Mutating a nanobody against a WPP domain-containing protein

Our target was a WPP domain-containing protein from Araucariaceae.

Here is the target sequence, which may be a single domain: MAASQFSFSLWPPSERTRAAVVERMEKTLSSPSVLSKKYGQFDTEQAYSVAKRIEEEAFAASKDAATSESGDNGSHVLQFYSKEISKRMLEAAKSHASNQNTPHDNHSVSQEGAPNPATQASDS

And here is the starting nanobody, numbered sequentially rather than by an antibody scheme: EVQLVESGGGLVQAGESLRLSCAASGSIDDFLTTGWYRQPPGKQREGVAAIIDGDNIQYAESVKGRFAISKANAKNTVYLQMNSLRPEDTAVYYCKVWGIFGSYWGQGTQVTVSS

In silico complex, binder last:
Amino acid sequence: MAASQFSFSLWPPSERTRAAVVERMEKTLSSPSVLSKKYGQFDTEQAYSVAKRIEEEAFAASKDAATSESGDNGSHVLQFYSKEISKRMLEAAKSHASNQNTPHDNHSVSQEGAPNPATQASDS
Amino acid sequence: EVQLVESGGGLVQAGESLRLSCAASGSIDDFLTTGWYRQPPGKQREGVAAIIDGDNIQYAESVKGRFAISKANAKNTVYLQMNSLRPEDTAVYYCKVWGIFGSYWGQGTQVTVSS
Repeated sequence: MAASQFSFSLWPPSERTRAAVVERMEKTLSSPSVLSKKYGQFDTEQAYSVAKRIEEEAFAASKDAATSESGDNGSHVLQFYSKEISKRMLEAAKSHASNQNTPHDNHSVSQEGAPNPATQASDS
Repeated sequence: EVQLVESGGGLVQAGESLRLSCAASGSIDDFLTTGWYRQPPGKQREGVAAIIDGDNIQYAESVKGRFAISKANAKNTVYLQMNSLRPEDTAVYYCKVWGIFGSYWGQGTQVTVSS
């Protein structure tokens, strides 16, 4: 069986790397950034919860993409992981902006078709 | 959005040294992994050295003991010190960084080692 796969591989990221990803996402969502200036800042606990979910989903999707490893020691799978994170971060930020336009205080101008938040689906 | 500019390549004789630099337009602290790859003439690109999680350094077996990767966070720069160069080290060398929002390649710098 392959004897060289352990000496230099970038995939999968360690638990330490994954925690750093979550922390960096949390910071981006809960601090002034291009994203938070456009869609609103999350509070720290919301940002952490959302960042943790996004990372877990991106990692799972990337495991599936890793089934056909190429000869670049996992670099393409890491790239896919980052793209999944970026996509989900944008989706979460847009959903957050929709929630901050609550229908309780204003006319239902920005309200989606159903007023019930439990079934709200955010698309990009 | 992130740009990487490599420098330090050139033509040297076997046994000599070169130091490659890769300057990033963004903060290097924002990258989870930084590394160097090379593409020898007519061959596939291969990994050379990486700093993983900021402090876990890995090398390809063919360069261990001869090459050293490092970074200077204040300068947003990753380095590859290449000692005891051999003709087999001839390649285009690429800087690569991986961050949470994407990964990025430099344009490459040519290293040619004559015998």

Every structure, and every judgment of whether binding rose, fell or held, was computed rather than measured.

The first candidate changed the binder's asparagine 56 to arginine and isoleucine 100 to glutamine, and the pair was predicted to reduce affinity. Asn56, in CDR2, had made no steady contact, while Ile100, in CDR3, had rested against the target's helical Val21 and Arg24. Making that contact more polar may have cost something, but the variant could not be placed reliably, and neither mutation could be blamed alone. The starting design remained the running best.

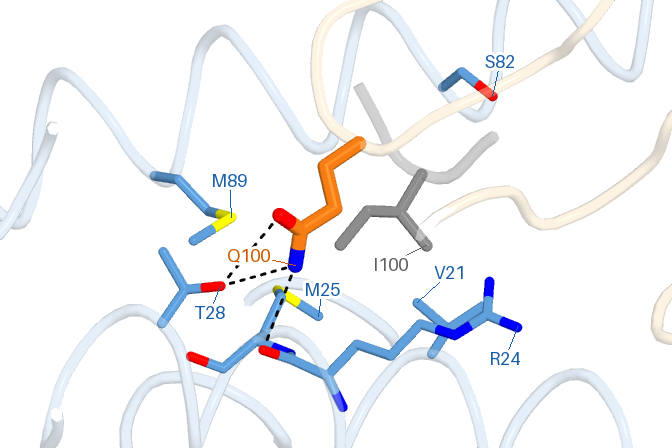
Isoleucine 100 to glutamine, with the old side chain gray, the new one orange and target residues, including Val21 and Arg24, blue. These views use one predicted model apiece and draw its polar contacts as dashes; only those that persist from model to model count as bonds in the text.

Next came aspartate 30 to glycine, leucine 32 to arginine and aspartate 53 to lysine. This variant lost a great deal of predicted affinity. In CDR1, Asp30 had formed a salt bridge with the target's Arg24, and Leu32 had covered its Thr17 and Val21. In CDR2, Asp53 had hydrogen-bonded to the target's Ser14 and Thr17. No dependable complex emerged, plausibly because a more positive binder suited a helix bearing Arg16 and Arg24 poorly.

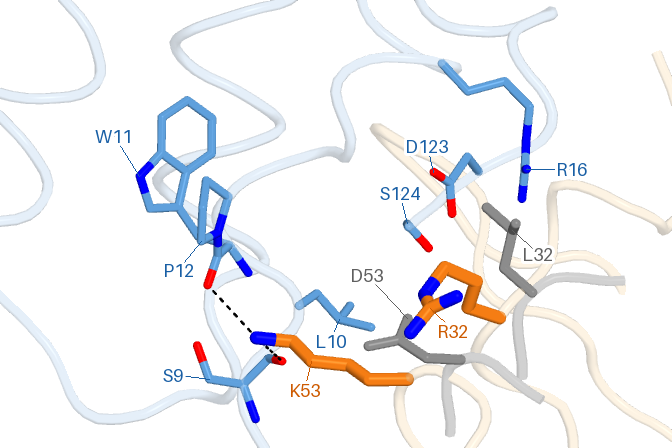
Aspartate 53 to lysine and leucine 32 to arginine, with target residues including Leu10, Trp11 and Arg16.

For leucine 32 to methionine, aspartate 53 to tyrosine and phenylalanine 101 to leucine, the computed verdict was much worse binding. Phe101, in CDR3, had lain against the target's Thr28, Ser86 and Met89. Leucine offers less surface there, and tyrosine may have been too bulky for Asp53's polar niche, though the variant's position was too uncertain to check either idea.

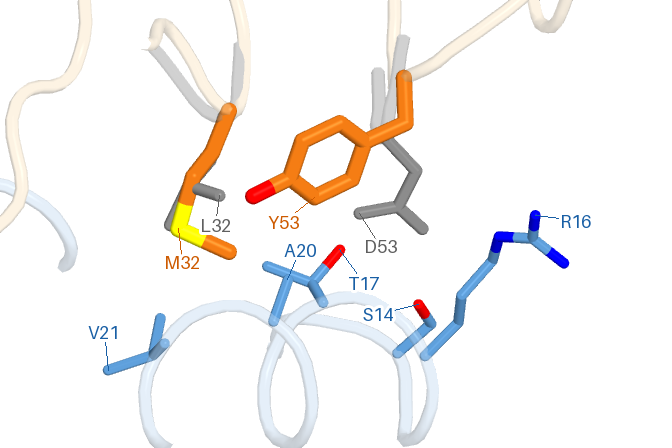
Aspartate 53 to tyrosine and leucine 32 to methionine, overlaid on the earlier pose beside target Ser14, Thr17 and Val21.

With aspartate 55 to glutamate and glycine 102 to proline, the complex was expected to form far less readily. The binder's Asp55 had only grazed the target's Arg16, and Gly102 its Ser82, so those contacts hardly explained the loss, and there was no trustworthy new structure. Proline restricts the backbone and might have distorted CDR3.

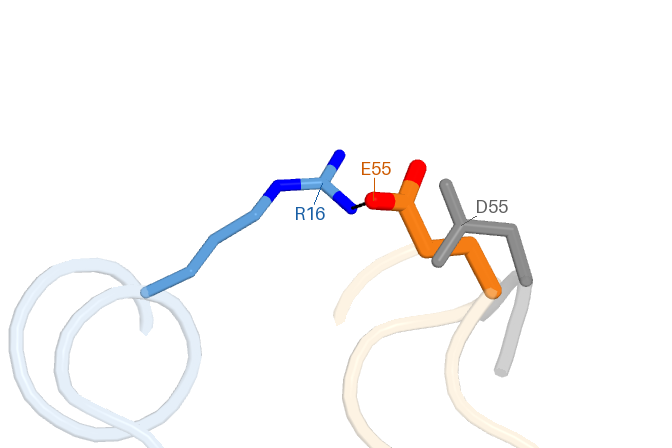
Aspartate 55 to glutamate, beside target Arg16.

Once it carried aspartate 30 to glutamine, glutamine 58 to tyrosine and glycine 102 to asparagine, the binder was predicted to hold the target more loosely. A neutral residue 30 could not keep the salt bridge to the target's Arg24, and Gln58, in CDR2, had leaned on the target's Phe8. Whether tyrosine could do likewise stayed unclear, since the variant found no convincing placement.

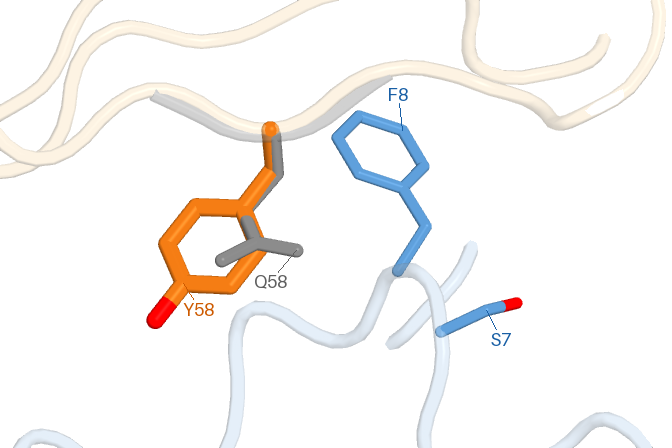
Glutamine 58 to tyrosine, overlaid on the earlier pose near target Ser7 and Phe8.

According to the model, lysine 96 to glutamate, glycine 102 to phenylalanine and serine 103 to alanine probably impaired recognition severely. These CDR3 positions had only brushed the target's Ser75, Gln79 and Ser82, and their new contacts could not be established. The charge reversal, or a large ring in place of glycine, may have unsettled the loop.

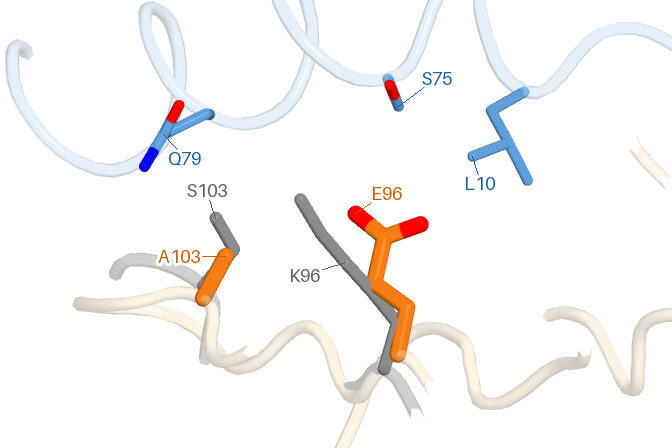
Lysine 96 to glutamate and serine 103 to alanine, with target Leu10, Ser75 and Gln79.

The following candidate combined asparagine 56 to arginine, lysine 96 to glutamine and phenylalanine 101 to tyrosine. It was predicted to enhance affinity and became the running best. Neither Arg56 nor Gln96 touched the target steadily, but Tyr101 lay against the target's Ile85 and Met89 and hydrogen-bonded to its Thr28. Keeping the ring while adding a hydroxyl was a plausible explanation, though it was not isolated.

Elsewhere, the binder's Asp30 lost its salt bridge to the target's Arg24, while Asp29 gained a backbone hydrogen bond to that arginine. The binder's Leu32 also reached the target's Ala20, and Gln58 bonded to the target's backbone at Ser9.

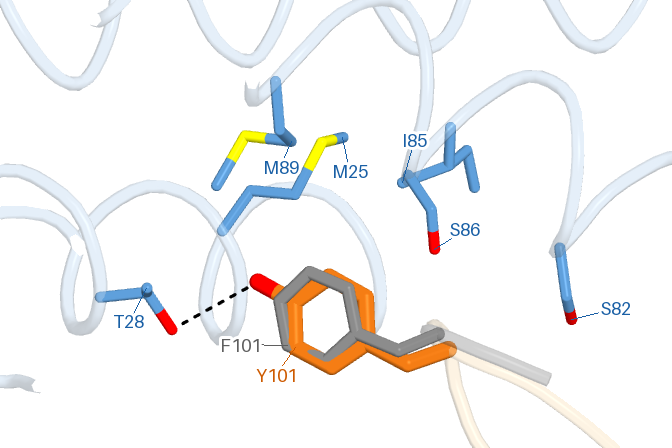
Phenylalanine 101 to tyrosine, with target residues including Thr28, Ile85 and Met89.

From there, the variant with tryptophan 98 to leucine, tyrosine 101 to serine and glycine 102 to serine lost much of its predicted affinity. The binder's Trp98 had nestled against the target's Thr17, Leu78 and Tyr81 and hydrogen-bonded to its Ser82. Removing both this ring and that of Tyr101 probably stripped CDR3 of much of its buried surface, and no reliable complex was obtained.

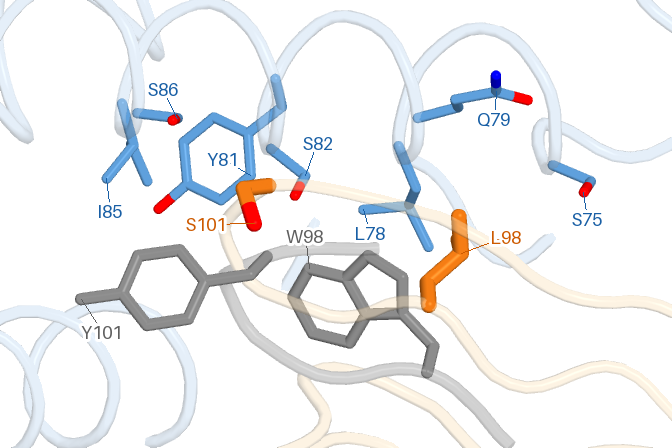
Tryptophan 98 to leucine and tyrosine 101 to serine, with target residues including Leu78, Tyr81 and Ile85.

For threonine 33 to serine, aspartate 55 to leucine and tyrosine 59 to arginine, predicted binding was about steady, and the running best stayed. Leu55 merely grazed the target's Arg16, where aspartate had made a salt bridge, and positions 33 and 59 lost their faint contacts. The binder's Tyr37 replaced Ile52 against the target's Leu10, and Asp53 lost hydrogen bonds to the target's Ser14 and Arg16. The salt bridge therefore seemed dispensable, or its loss was offset.

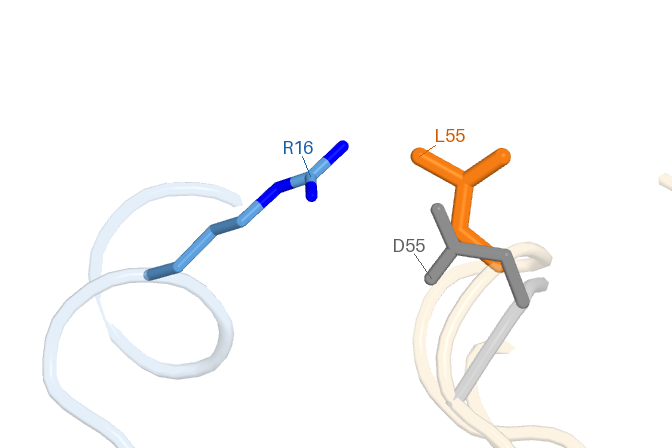
Aspartate 55 to leucine, beside target Arg16.

With aspartate 30 to glutamate and isoleucine 100 to glutamine, the complex was expected to form more readily, and both mutations were carried forward. Glu30 kept a backbone hydrogen bond to the target's Arg24. Gln100 still lay on the target's Val21 and Arg24 and bonded through its backbone to Ser82, but no longer reached Met25. These contacts did not explain the gain. Notice that Gln100 had also been in the first candidate, which fared worse, so the accompanying residues evidently mattered.

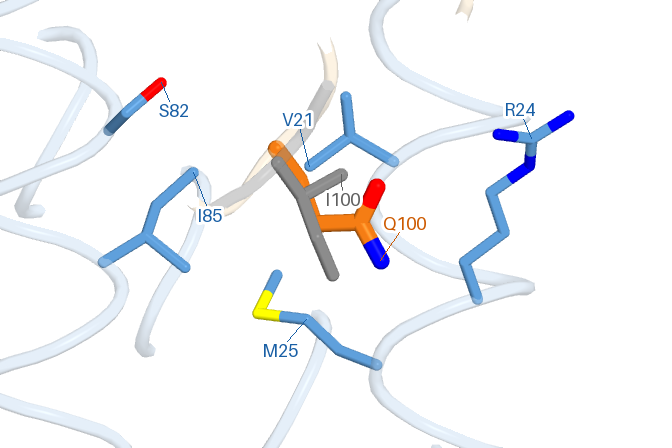
Isoleucine 100 to glutamine, with target residues including Val21, Arg24 and Met25.

After aspartate 29 to serine and threonine 33 to valine, both in CDR1, the binder was predicted to grip more tightly, giving a new running best. Ser29 skimmed the target's Arg24 as aspartate had. Val33, however, settled on the target's Leu10, where threonine had made no steady contact. Valine has a methyl in place of threonine's hydroxyl, which probably suited that greasy neighbor. Meanwhile, the binder's Trp98 traded packing on the target's Thr17 for Ser82, and Asp53 lost its bond to the target's Ser14.

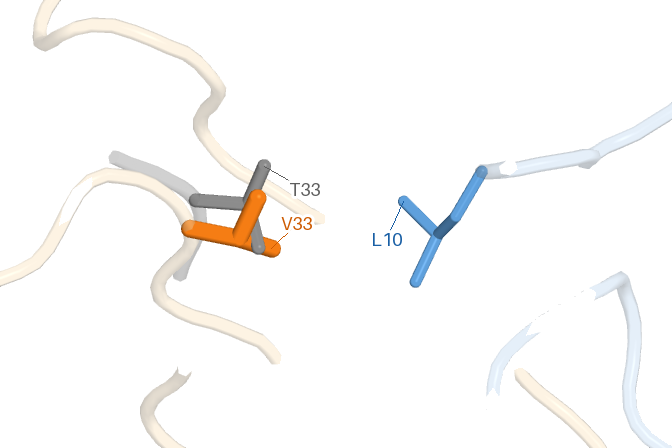
Threonine 33 to valine, beside target Leu10.

Then came glycine 54 to aspartate, glutamine 96 to lysine and serine 103 to threonine, which by the model's account probably impaired recognition greatly. Asp54 made no steady contact, Lys96 still only brushed the target's Ser75, and Thr103 pressed more closely on its Gln79. But the whole binder shifted. Its Leu32 left the target's Ala20 and Arg24 for Tyr81, its Val33 met the target's Leu78, and its Tyr37 left the target's Ser75. The new contacts apparently did not repay the displacement.

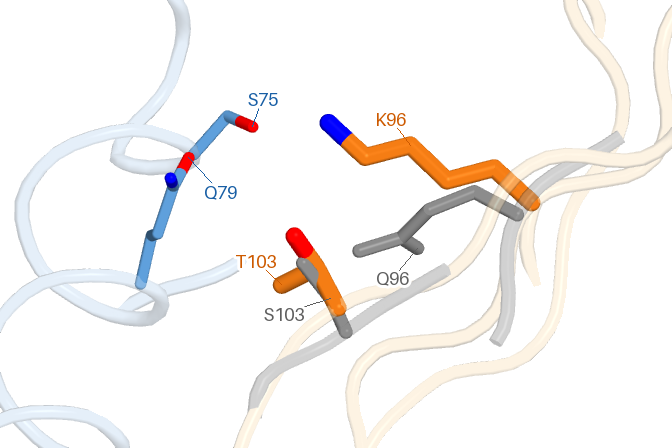
Serine 103 to threonine and glutamine 96 to lysine, with target Ser75 and Gln79.

Threonine 34 to valine, glutamine 96 to isoleucine and glycine 102 to alanine were together predicted to enhance affinity, and all joined the running best. Locally little changed: Val34 had no steady contact, while Ile96 and Ala102 just skimmed the target's Ser75 and Ser82. The gains appeared at the binder's framework Tyr37, which now met the target's Phe8 and Leu10 and bonded to the backbone of its Asp72, as the binder's Ile52 left that leucine. The mutations may have acted indirectly, by adjusting how the nanobody sat.

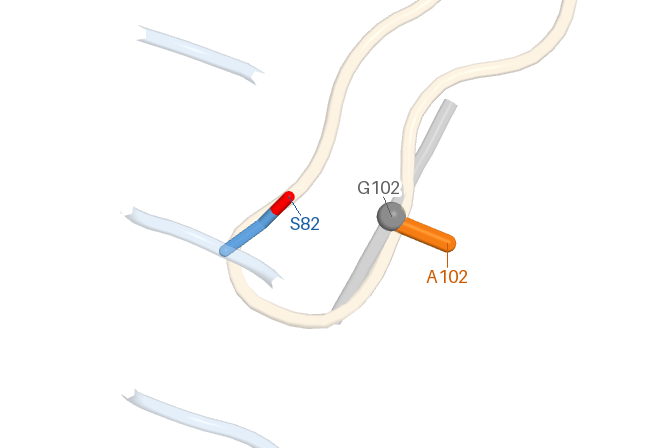
Glycine 102 to alanine, beside target Ser82.

The variant with glutamine 100 to asparagine and tyrosine 101 to asparagine suffered a large loss of predicted affinity. Asn100, one carbon shorter, kept the target's Val21 but lost Arg24. Asn101 retained only the backbone bond to the target's Ser86, giving up the packing on Met25, Thr28, Ile85 and Met89 and the hydrogen bond to Thr28. The binder's Trp98 also stopped packing on the target's Ser82. Both new side chains seemed too small for their sites.

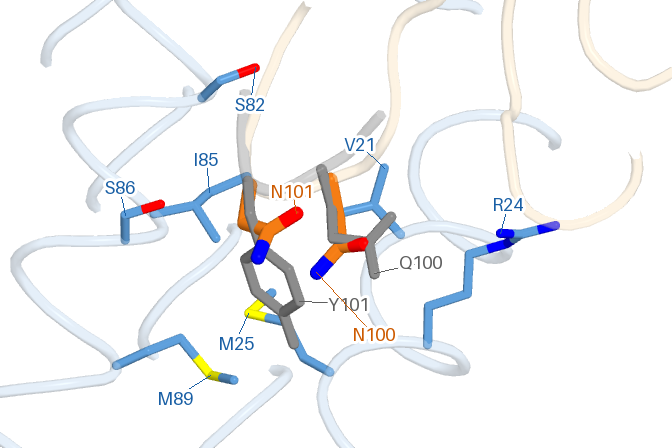
Tyrosine 101 and glutamine 100 each changed to asparagine, with target residues including Val21, Arg24, Ile85 and Met89.

For aspartate 53 to serine and arginine 56 to asparagine, the computed verdict was far weaker binding. Asp53 had both touched and hydrogen-bonded to the target's Thr17, and a shorter, uncharged serine may have been unable to substitute. Since the starting design had tolerated Asn56, position 53 was the likelier cause, though no reliable structure was available to confirm it.

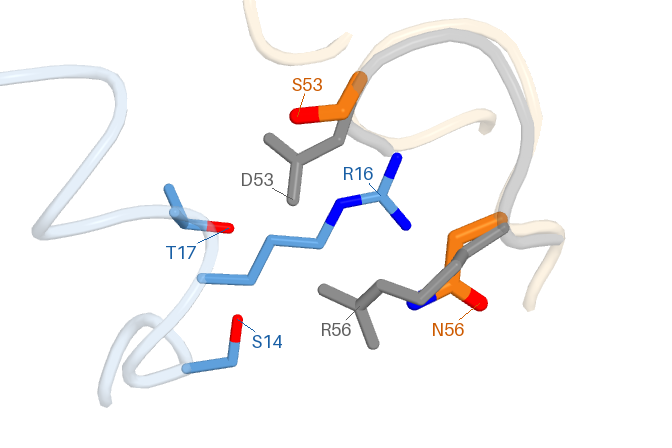
Aspartate 53 to serine and arginine 56 to asparagine, overlaid on the earlier pose near target Ser14, Arg16 and Thr17.

With valine 33 to threonine, glutamine 100 to isoleucine and alanine 102 to glycine, all returns to starting residues, the complex was expected to form less readily. Thr33 scarcely reached the target's Leu10, supporting the case for valine. Ile100 kept the target's Val21 and Arg24 and added a backbone bond to Ser82, while Gly102 made only glancing contacts. The binder's Trp98, however, lost its bond to the target's Leu78 backbone and its packing on Ser82, which may also have contributed.

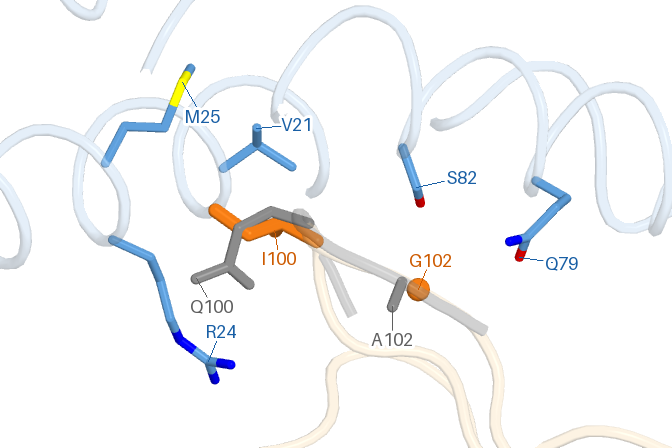
Glutamine 100 to isoleucine and alanine 102 to glycine, with target residues including Val21, Arg24 and Ser82.

In the model, phenylalanine 31 to lysine, aspartate 53 to serine and glutamine 100 to lysine probably damaged recognition badly. Phe31 had grazed the target's Arg24 and Gln100 had lain against it, so lysines there might have been repelled. Asp53, the partner of the target's Thr17, was also gone again. The variant could not be positioned with any certainty.

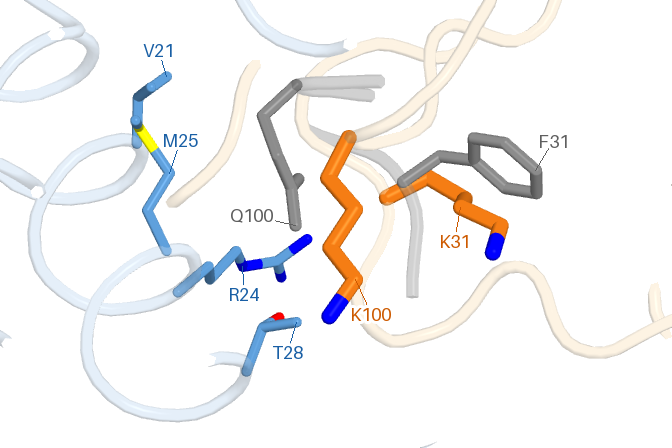
Glutamine 100 and phenylalanine 31 each changed to lysine, overlaid on the earlier pose near target Val21 and Arg24.

The overall best was thus the candidate that introduced Val34, Ile96 and Ala102, having inherited Ser29, Glu30, Val33, Arg56, Gln100 and Tyr101. It was predicted to bind far better than the start, with a confidently modelled interface.

Here is its sequence: EVQLVESGGGLVQAGESLRLSCAASGSISEFLVVGWYRQPPGKQREGVAAIIDGDRIQYAESVKGRFAISKANAKNTVYLQMNSLRPEDTAVYYCIVWGQYASYWGQGTQVTVSS

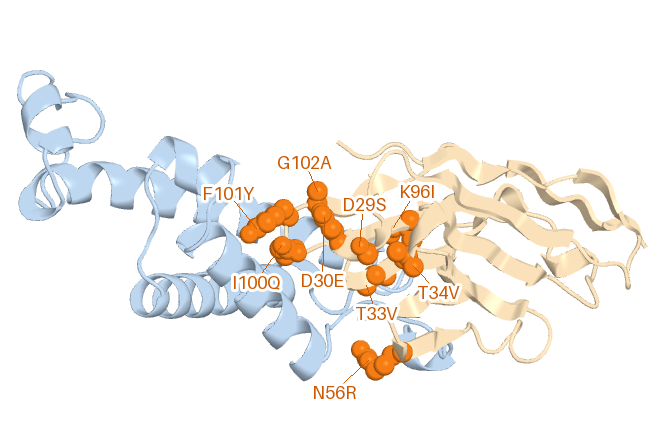
The final complex, with the target pale blue, the binder pale orange and side chains that differ from the start as orange spheres.

So what did this target want? Mutations always came in groups, so lessons about single positions are inferences. The predictions favored large aromatic residues in CDR3: tryptophan at 98 against the target's Leu78, Tyr81 and Ser82, and tyrosine at 101 against its Met25, Ile85 and Met89, with a hydrogen bond to Thr28. Between them, position 100 did best with an uncharged side chain long enough to span the target's Val21 and Arg24, ultimately glutamine.

They also favored leucine at 32 on the target's Ala20 and Arg24, aspartate at 53 on its Thr17, and valine at 33 on its Leu10. The binder's Tyr37, Ala50 and Gln58 gathered around the target's Phe8, with Tyr37 also bonding to the target's loop at Asp72 and Asn73.

The predictions argued against shrinking the CDR3 aromatics, replacing Asp53, putting anything larger than alanine at 102, or placing positive side chains directly against the target's helix around Arg24.